# A Nanobody Against a VapC-Family Toxin: The Asparagine Patch and Its Surroundings

One asparagine gives this site its character. It is a polar residue on a helix, bordered by greasy leucines and methionines, with acidic residues further along. It belongs to a type II toxin-antitoxin system VapC family toxin from Fibrobacter sp., the target of a 119-residue nanobody. No affinity was measured for any design here; structures and outcomes alike are computed predictions.

Target sequence: MATESSQKLKVYAETTFFSYLTGRLTTDRLVTYRQMLTRSWWTNVAPLCEVFVSQHVIAEAKDGDSEQADKRLSSIAGVSELDGFKPEVIELARKLIDGFAVPKTEGADALHIATAAYYGMDVLLTWNCKHMANPFTLPKTKKILEAAGFACPNVTTPERFMEDQENE

Starting binder sequence: QVQLVESGGGLVQAGGTLKLSCAASGSFSRILFMAWYRQAPGKQRELVASINSNRLALYADSVKGRFTISKDNAENTLYLRMNSLKPEDTAVYYCKAFVSSGGVVAEYWGQGTQVTVSS

Predicted complex (target, then binder):
Amino acid sequence: MATESSQKLKVYAETTFFSYLTGRLTTDRLVTYRQMLTRSWWTNVAPLCEVFVSQHVIAEAKDGDSEQADKRLSSIAGVSELDGFKPEVIELARKLIDGFAVPKTEGADALHIATAAYYGMDVLLTWNCKHMANPFTLPKTKKILEAAGFACPNVTTPERFMEDQENE
Amino acid sequence: QVQLVESGGGLVQAGGTLKLSCAASGSFSRILFMAWYRQAPGKQRELVASINSNRLALYADSVKGRFTISKDNAENTLYLRMNSLKPEDTAVYYCKAFVSSGGVVAEYWGQGTQVTVSS
């Protein structure tokens, strides 16, 4: 396989990525597993990509315990920021909710997807499998985005990004 | 419990070609991804290329178009073909693997192989 590209992969990293990147040590094996995968992606993949966030990521990163919020914000420092408040992004998020790809109570999730799609991101990287990286809703998300004229990013987790399905 | 052994380094003139190999052995369920790093004298170790399980290859800007990462899953061997070598490619090249075994993940490094590119 030959990879020939002068353009780096564009990755929108959503808030849960940074939560696992900087989260406190825990005895929960699933949380620890996700933390290790997230740190590995950050160390071994991110330097070869263009990584982006938006105001929506930053706003969510400020929430909760102040010490943990500071750690998340520190890890975001220096990451390129997309304007997630453009009217076109807000309208696209509304279409995702109106089309039932994202529940109306989850406006922030819709904004992440809309921001990534509007700016032509290759990947939306998230641990939110309930409302974003959800195989049961992603076909609907893709349909709505394409009807609005946007390609759907690969909405995935660090684990799925790394997994070998060598067709194998 | 996983060992990574690099080979294929050496001395080469500028413009030359080398192919590095990294053989993985030991007890593991699955290699999630592999990468090449390098460290020039007096500098920090830097990521050169990575390849995930689906053979998506990513490269540092300084090596794009000249280096090709690949892996042979049957042999659990990672390769780095380096063409059009420049003196600034001189470094110790390290193989890294991120592996899963029984729901536990770990990172492993090889010992490194020296690449020297003379002008």
């Amino acid at each position: 396989m030959a990879t020939e590209s002068s353009q780096k992969l564009k990755v929108y990293a959503e808030t849960t990525f940074f939560s696992y990147l900087t989260g406190r040590l825990t005895t929960d094996r699933l949380v620890t597993y996700r933390q290790m995968l997230t740190r590995s992606w950050w160390t071994n993949v991110a330097p070869l990509c263009e990584v982006f966030v938006s105001q929506h990521v930053i706003a969510e990163a400020k929430d909760g315990d102040s010490e943990q919020a500071d750690k998340r914000l520190s890890s975001i420092a220096g990451v390129s920021e997309l304007d997630g408040f453009k009217p076109e992004v807000i309208e696209l998020a509304r279409k995702l909710i109106d089309g039932f790809a994202v529940p109306k109570t989850e406006g922030a999730d819709a904004l992440h997807i809309a921001t990534a799609a509007y700016y032509g991101m290759d990947v939306l990287l998230t641990w939110n499998c309930k409302h974003m990286a959800n195989p049961f809703t992603l076909p609907k998300t893709k349909k709505i985005l394409e009807a609005a004229g946007f390609a759907c990013p690969n909405v995935t987790t660090p684990e799925r990004f790394m997994e070998d399905q060598e067709n194998e | 419990q996983v060992q990574l052994v690099e080979s294929g380094g050496g001395l080469v003139q500028a413009g030359g070609t080398l192919k590095l190999s990294c053989a993985a052995s030991g007890s593991f369920s699955r290699i999630l991804f592999m990468a090449w790093y390098r460290q020039a004298p007096g500098k920090q170790r830097e990521l050169v290329a990575s390849i995930n399980s689906n053979r998506l290859a990513l490269y540092a800007d300084s090596v794009k178009g000249r280096f090709t990462i690949s892996k042979d899953n049957a042999e659990n061997t990672l390769y780095l073909r380096m063409n059009s070598l420049k003196p600034e490619d001189t470094a110790v090249y390290y193989c890294k693997a991120f592996v899963s075994s029984g729901g536990v993940v770990a990172e492993y490094w090889g010992q490194g192989t020296q690449v020297t590119v003379s002008s």

The asparagine is the target's N44. In the starting model, four binder residues met it: F33 (CDR1) packed on it, as did L47 (framework), while Y37 (framework) and K96 (CDR3) hydrogen-bonded to it. Around this center, the binder's L58 (CDR2) packed on the target's L48, and F98 and V105 (CDR3) covered L37, S40, Y33 and M36. At the edges, the binder's D61 and K71 formed salt bridges with the target's K8 and D164.

## 1. F33->Y, S50->K, N54->K and Y59->T

For binding to the target, F33->Y in CDR1 with S50->K, N54->K and Y59->T in CDR2 was predicted to be harmful. F33 had packed on the target's N44 and M162, while the other three made only light contacts, S50 with N44 and L48 among them. The mutant could not be placed reliably, so its new contacts are unknown. A long, charged lysine in place of the small S50 may have crowded the site, but four mutations came together and none can be singled out. The starting design was kept.

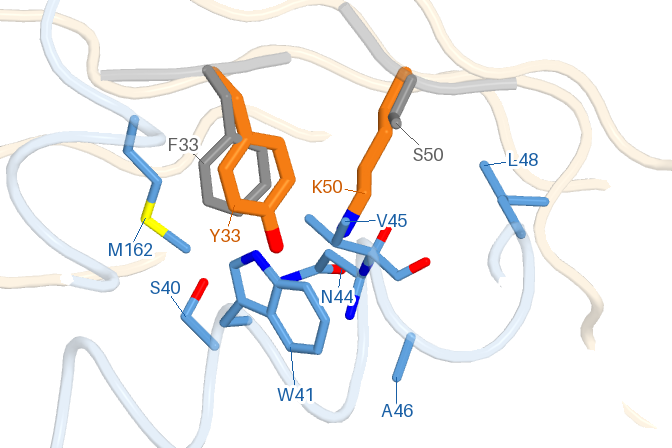
F33->Y and S50->K laid onto the earlier pose, with old side chains gray, new ones orange, and target residues including N44, L48 and M162 blue. These views use one predicted model apiece and draw its polar contacts as dashes; the text counts only contacts that most of the models share.

## 2. F98->L

The mutant bearing F98->L, in CDR3, was predicted to stick to the target better than the best design so far. F98 had packed on the target's L37 and S40; L98 packed on S40 and M162, and the binder's neighboring V105 now reached L37. Leucine is smaller than phenylalanine but still greasy, which probably suited this mostly nonpolar surface. The mutation was carried forward.

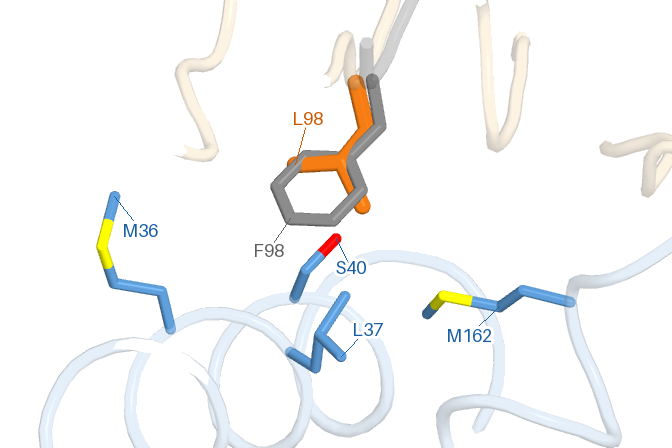
F98->L beside the target's M36, L37, S40 and M162.

## 3. L58->I

L58->I in CDR2 was predicted to weaken binding to the target, and by a large margin. L58 had packed on the target's L48; I58 had no dependable placement. The two side chains are equally greasy and have the same number of atoms, differing only in where they branch, so the position appears sensitive to shape. L58 was retained.

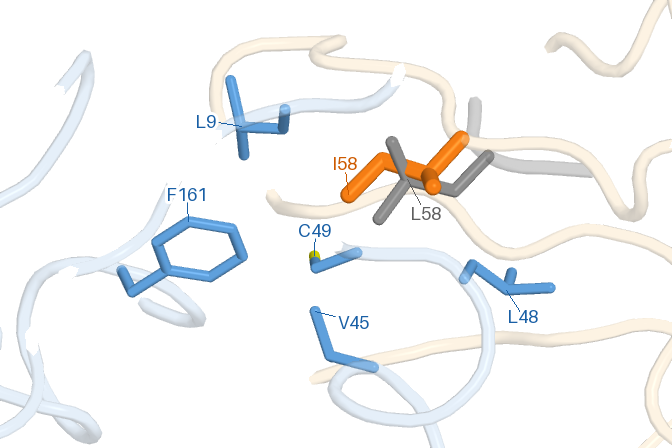
L58->I near the target's L9, V45, L48, C49 and F161.

## 4. I51->P and L58->W

The short version for I51->P with L58->W, both in CDR2: likely much worse binding. In the best design so far, I51 packed on the target's A2 and L58 on L48. Neither replacement could be positioned with confidence. Tryptophan is far bulkier than leucine and may not have fitted beside L48, though the accompanying proline leaves the cause open. Both mutations were dropped.

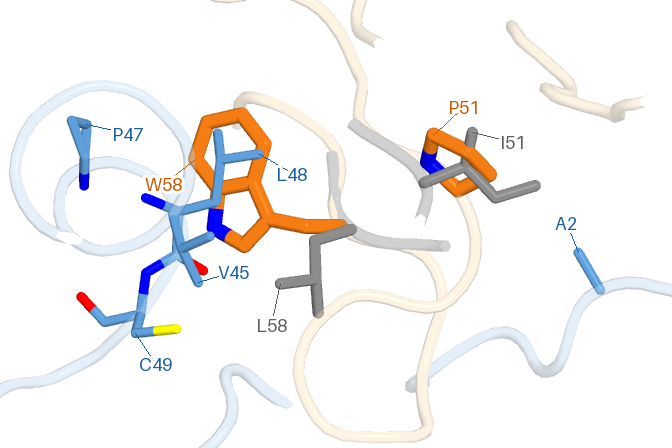
I51->P and L58->W laid onto the earlier pose, near the target's A2, V45, P47, L48 and C49.

## 5. A57->K and V104->E

As a result of A57->K in CDR2 and V104->E in CDR3, affinity toward the target was predicted to be gained. A57 had shared a backbone-to-backbone hydrogen bond with the target's T3, whereas K57 held no lasting contact. V104 had touched nothing consistently; E104 formed a salt bridge with R29. V105 lost its packing on L37. The new pairing of opposite charges is a plausible source of the gain, but the two mutations were not tested apart. Both were carried forward.

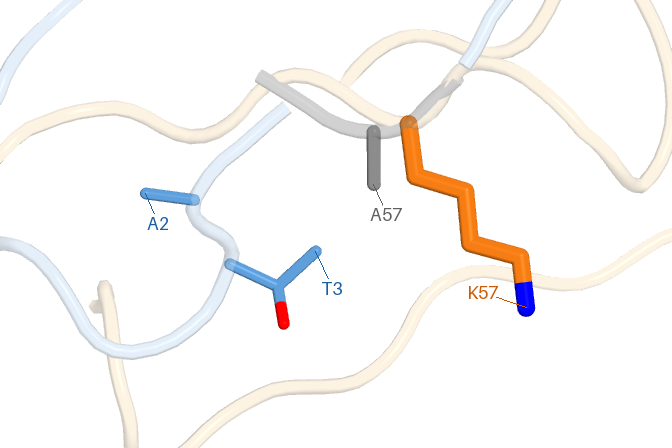
A57->K near the target's A2 and T3.

## 6. S100->T

S100->T within the binding region of the binder, in CDR3, was predicted to have a neutral influence on binding to the target. S100 had no stable partner, and T100 only grazed the target's Y33. Elsewhere, the binder's N52 gained packing on F161. Threonine adds just one methyl group to serine, probably too little to matter by itself here. The best design so far stayed unchanged.

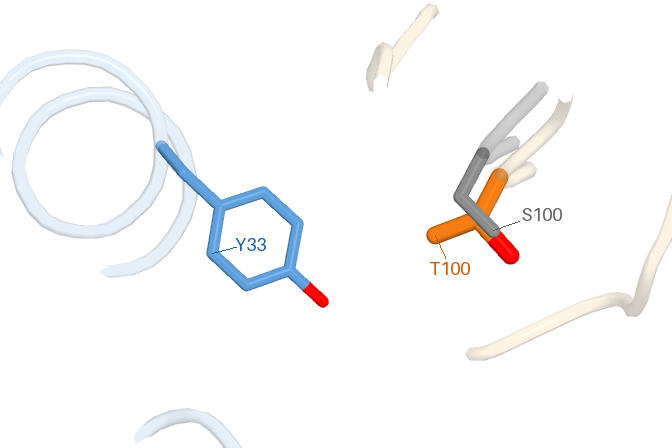
S100->T beside the target's Y33.

## 7. R30->P

For binding to the target, R30->P in CDR1 was predicted to be harmful. R30 had packed on the target's E163 and formed a salt bridge with it; P30 made no stable contact, and N52 lost its packing on M162. Proline carries no charge to pair with the acidic E163, which probably explains at least part of the loss. R30 was kept.

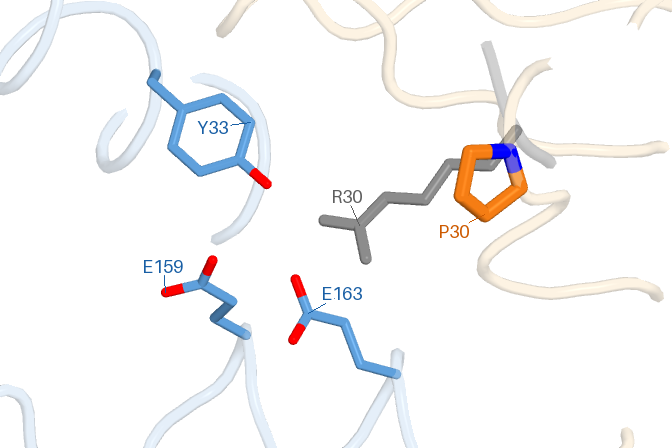
R30->P near the target's Y33, E159 and E163.

## 8. G103->L

The mutant bearing G103->L, in CDR3, was predicted to stick to the target better than the best design so far. G103 had no lasting contact, while L103 packed on the target's R29, L30 and Y33. V105 regained L37, although F33 lost its packing on V45. Glycine has no side chain to offer, so leucine probably helped by adding greasy surface where the target could use it. The mutation was carried forward.

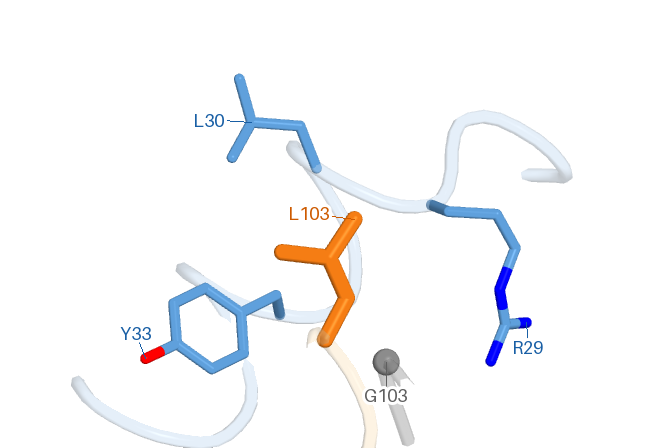
G103->L against the target's R29, L30 and Y33.

## 9. L58->V and E107->D

L58->V in CDR2 with E107->D in CDR3 was predicted to weaken binding to the target severely. L58 had packed on the target's L9 and L48, and E107 had hydrogen-bonded to S40 and N44. The mutant's pose was too uncertain to show what replaced these contacts. Both new side chains are shorter than the old ones and may have fallen short of their partners, but their effects cannot be separated. Neither was kept.

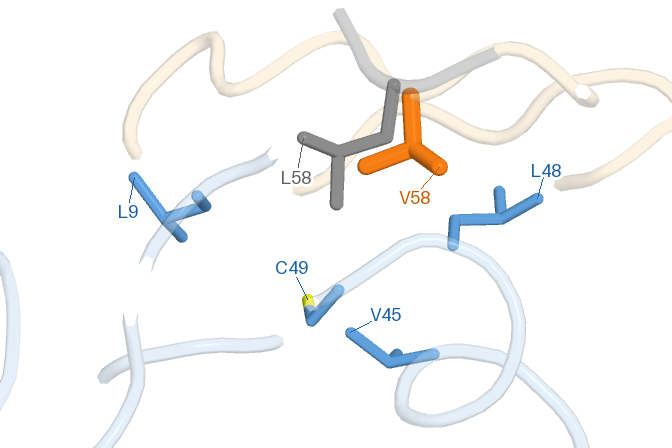
L58->V laid onto the earlier pose, near the target's L9, V45, L48 and C49.

## 10. N54->R

The short version for N54->R in CDR2: likely worse binding. N54 had lightly touched the target's F161 and E163. R54 packed on Q165 instead, and F33 regained V45. A positive charge near E163 might have been expected to help, yet no salt bridge appeared in the model. The contacts do not explain the loss. N54 was retained.

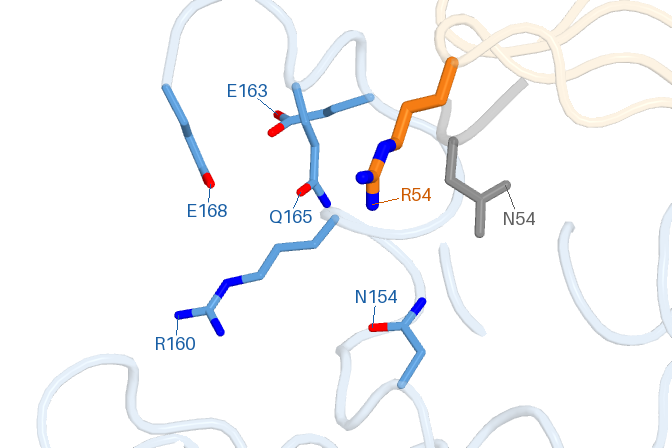
N54->R near the target's N154, R160, E163, Q165 and E168.

## 11. L32->R and Y59->R

As a result of L32->R in CDR1 and Y59->R in CDR2, affinity toward the target was predicted to be neither gained nor lost. L32 had brushed the target's L37, M162 and E163; R32 hydrogen-bonded to Y33. Residue 59 lightly touched E4 and L48 before and after. Meanwhile, the binder's R30 lost its salt bridge with E163, a loss the new hydrogen bond may have offset. The best design so far was left as it was.

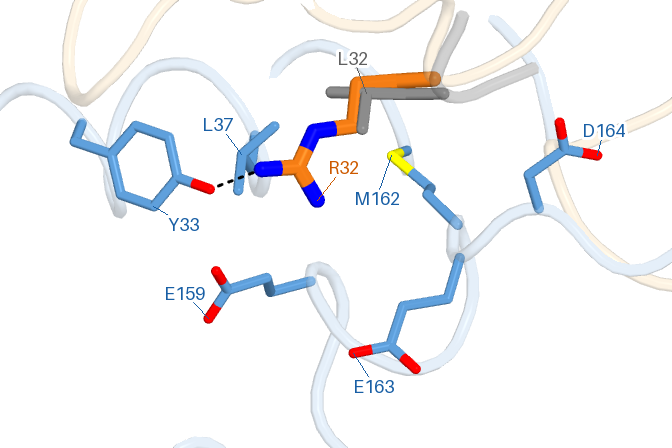
L32->R among the target's Y33, L37, E159, M162, E163 and D164.

## 12. L32->V, S53->M, L56->V and L98->R

L32->V in CDR1, S53->M and L56->V in CDR2, and L98->R in CDR3, all within the binding region, were together predicted to disfavor binding to the target strongly. S53 had packed on the target's E163 and hydrogen-bonded to its backbone, and L98 had packed on S40 and M162. L32 and L56 had made slighter contacts. No trustworthy pose emerged for the mutant. Arginine's charge may have been costly where L98 had met M162, but the combination does not isolate it. All four were dropped.

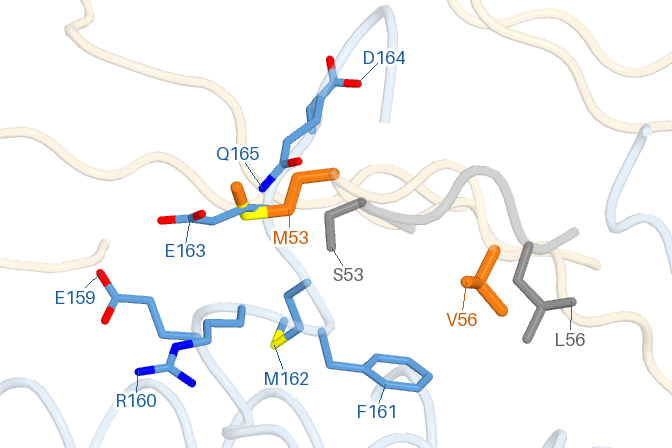
S53->M and L56->V laid onto the earlier pose, near target residues including F161, M162, E163 and D164.

## 13. N52->T

For binding to the target, N52->T in CDR2 was predicted to be inconsequential. N52 had packed on the target's M162, and T52 packed on the adjacent F161. The binder's E107 lost its hydrogen bond to N44. One nonpolar contact had largely been traded for another, which may be why little changed. N52 stayed in place.

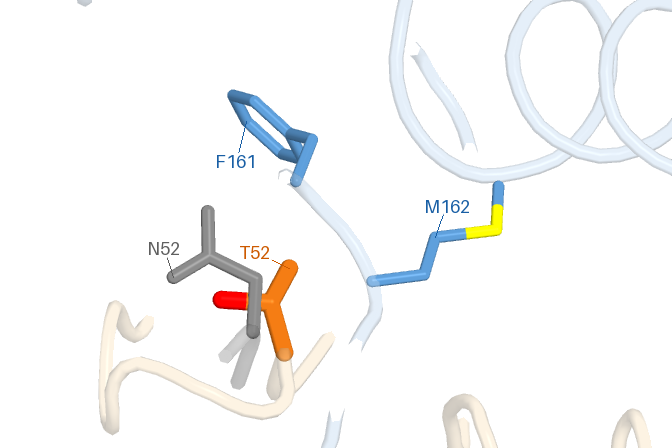
N52->T beside the target's F161 and M162.

## 14. F33->L, S100->T, G102->N and V105->L

The mutant bearing F33->L in CDR1 with S100->T, G102->N and V105->L in CDR3 was predicted to stick to the target better than the best design so far. L33 kept F33's packing on the target's N44 and M162. T100 now hydrogen-bonded to Y33 and packed on it, and N102 hydrogen-bonded to R29 through its own backbone. L105 held M36 and L37 but gave up Y33. S53 gained packing on D164 and D61 on K8, while E107 lost its hydrogen bonds to S40 and N44. S100->T had been neutral alone, so the gain probably needed the other mutations. All four were carried forward.

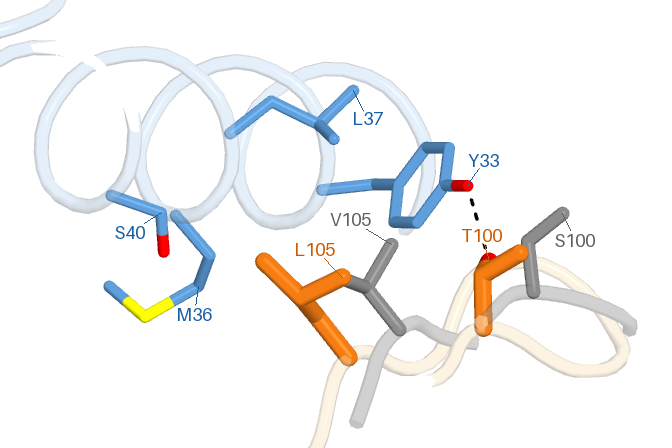
S100->T and V105->L among the target's Y33, M36, L37 and S40.

## 15. N52->T

N52->T in CDR2, now made in the new background, was predicted to strengthen binding to the target. N52 had hydrogen-bonded to the backbone of F161 and packed on M162; T52 kept only the packing. Nearby, L32 gained packing on M162, and S53 hydrogen-bonded to that residue's backbone through both its side chain and its own backbone. S53's packing on D164 and L103's on L30 were lost. The new contacts around M162 may have outweighed these losses. The mutation was carried forward.

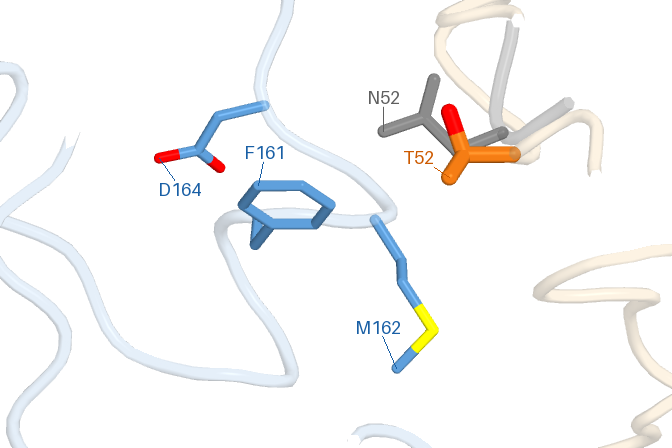
N52->T near the target's F161, M162 and D164.

## The Final Design and What the Target Wants

The last mutant was the best overall, predicted to bind far better than the starting design.

Final binder sequence: QVQLVESGGGLVQAGGTLKLSCAASGSFSRILLMAWYRQAPGKQRELVASITSNRLKLYADSVKGRFTISKDNAENTLYLRMNSLKPEDTAVYYCKALVTSNLELAEYWGQGTQVTVSS

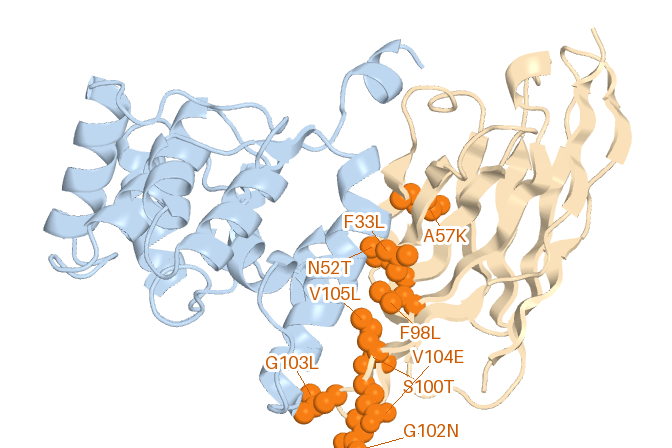
The whole final complex, with the target pale blue, the binder pale orange, and the side chains that differ from the start shown as orange spheres.

The predictions favor a greasy core around the target's N44 with a few polar anchors. In the final model, Y37 and K96 hydrogen-bonded to N44, and L47 packed on it. Position 58 is best left as leucine: isoleucine alone was predicted to be very costly, and valine and tryptophan failed in combinations. Position 98 favors leucine over phenylalanine, and arginine there is a doubtful choice, though it was tried only alongside other mutations.

In CDR3, leucine at 103 had clear support by itself. Leucine at 105, threonine at 100 and asparagine at 102 were favored only as part of a group, as was leucine at 33 in CDR1. E104 arrived with K57, so its share of that gain is unknown, and its salt bridge with R29 was not among the confident contacts of the final model.

Near the acidic end, R30 is worth keeping opposite E163, and proline there is best avoided. More positive charge is not automatically better: arginine at 54 was predicted to hurt, and lysine there belonged to a losing group. A small, polar S53 suits the backbone around M162. Threonine at 52 was neutral in one background and favorable in another, a reminder that a mutation's predicted value depends on its neighbors.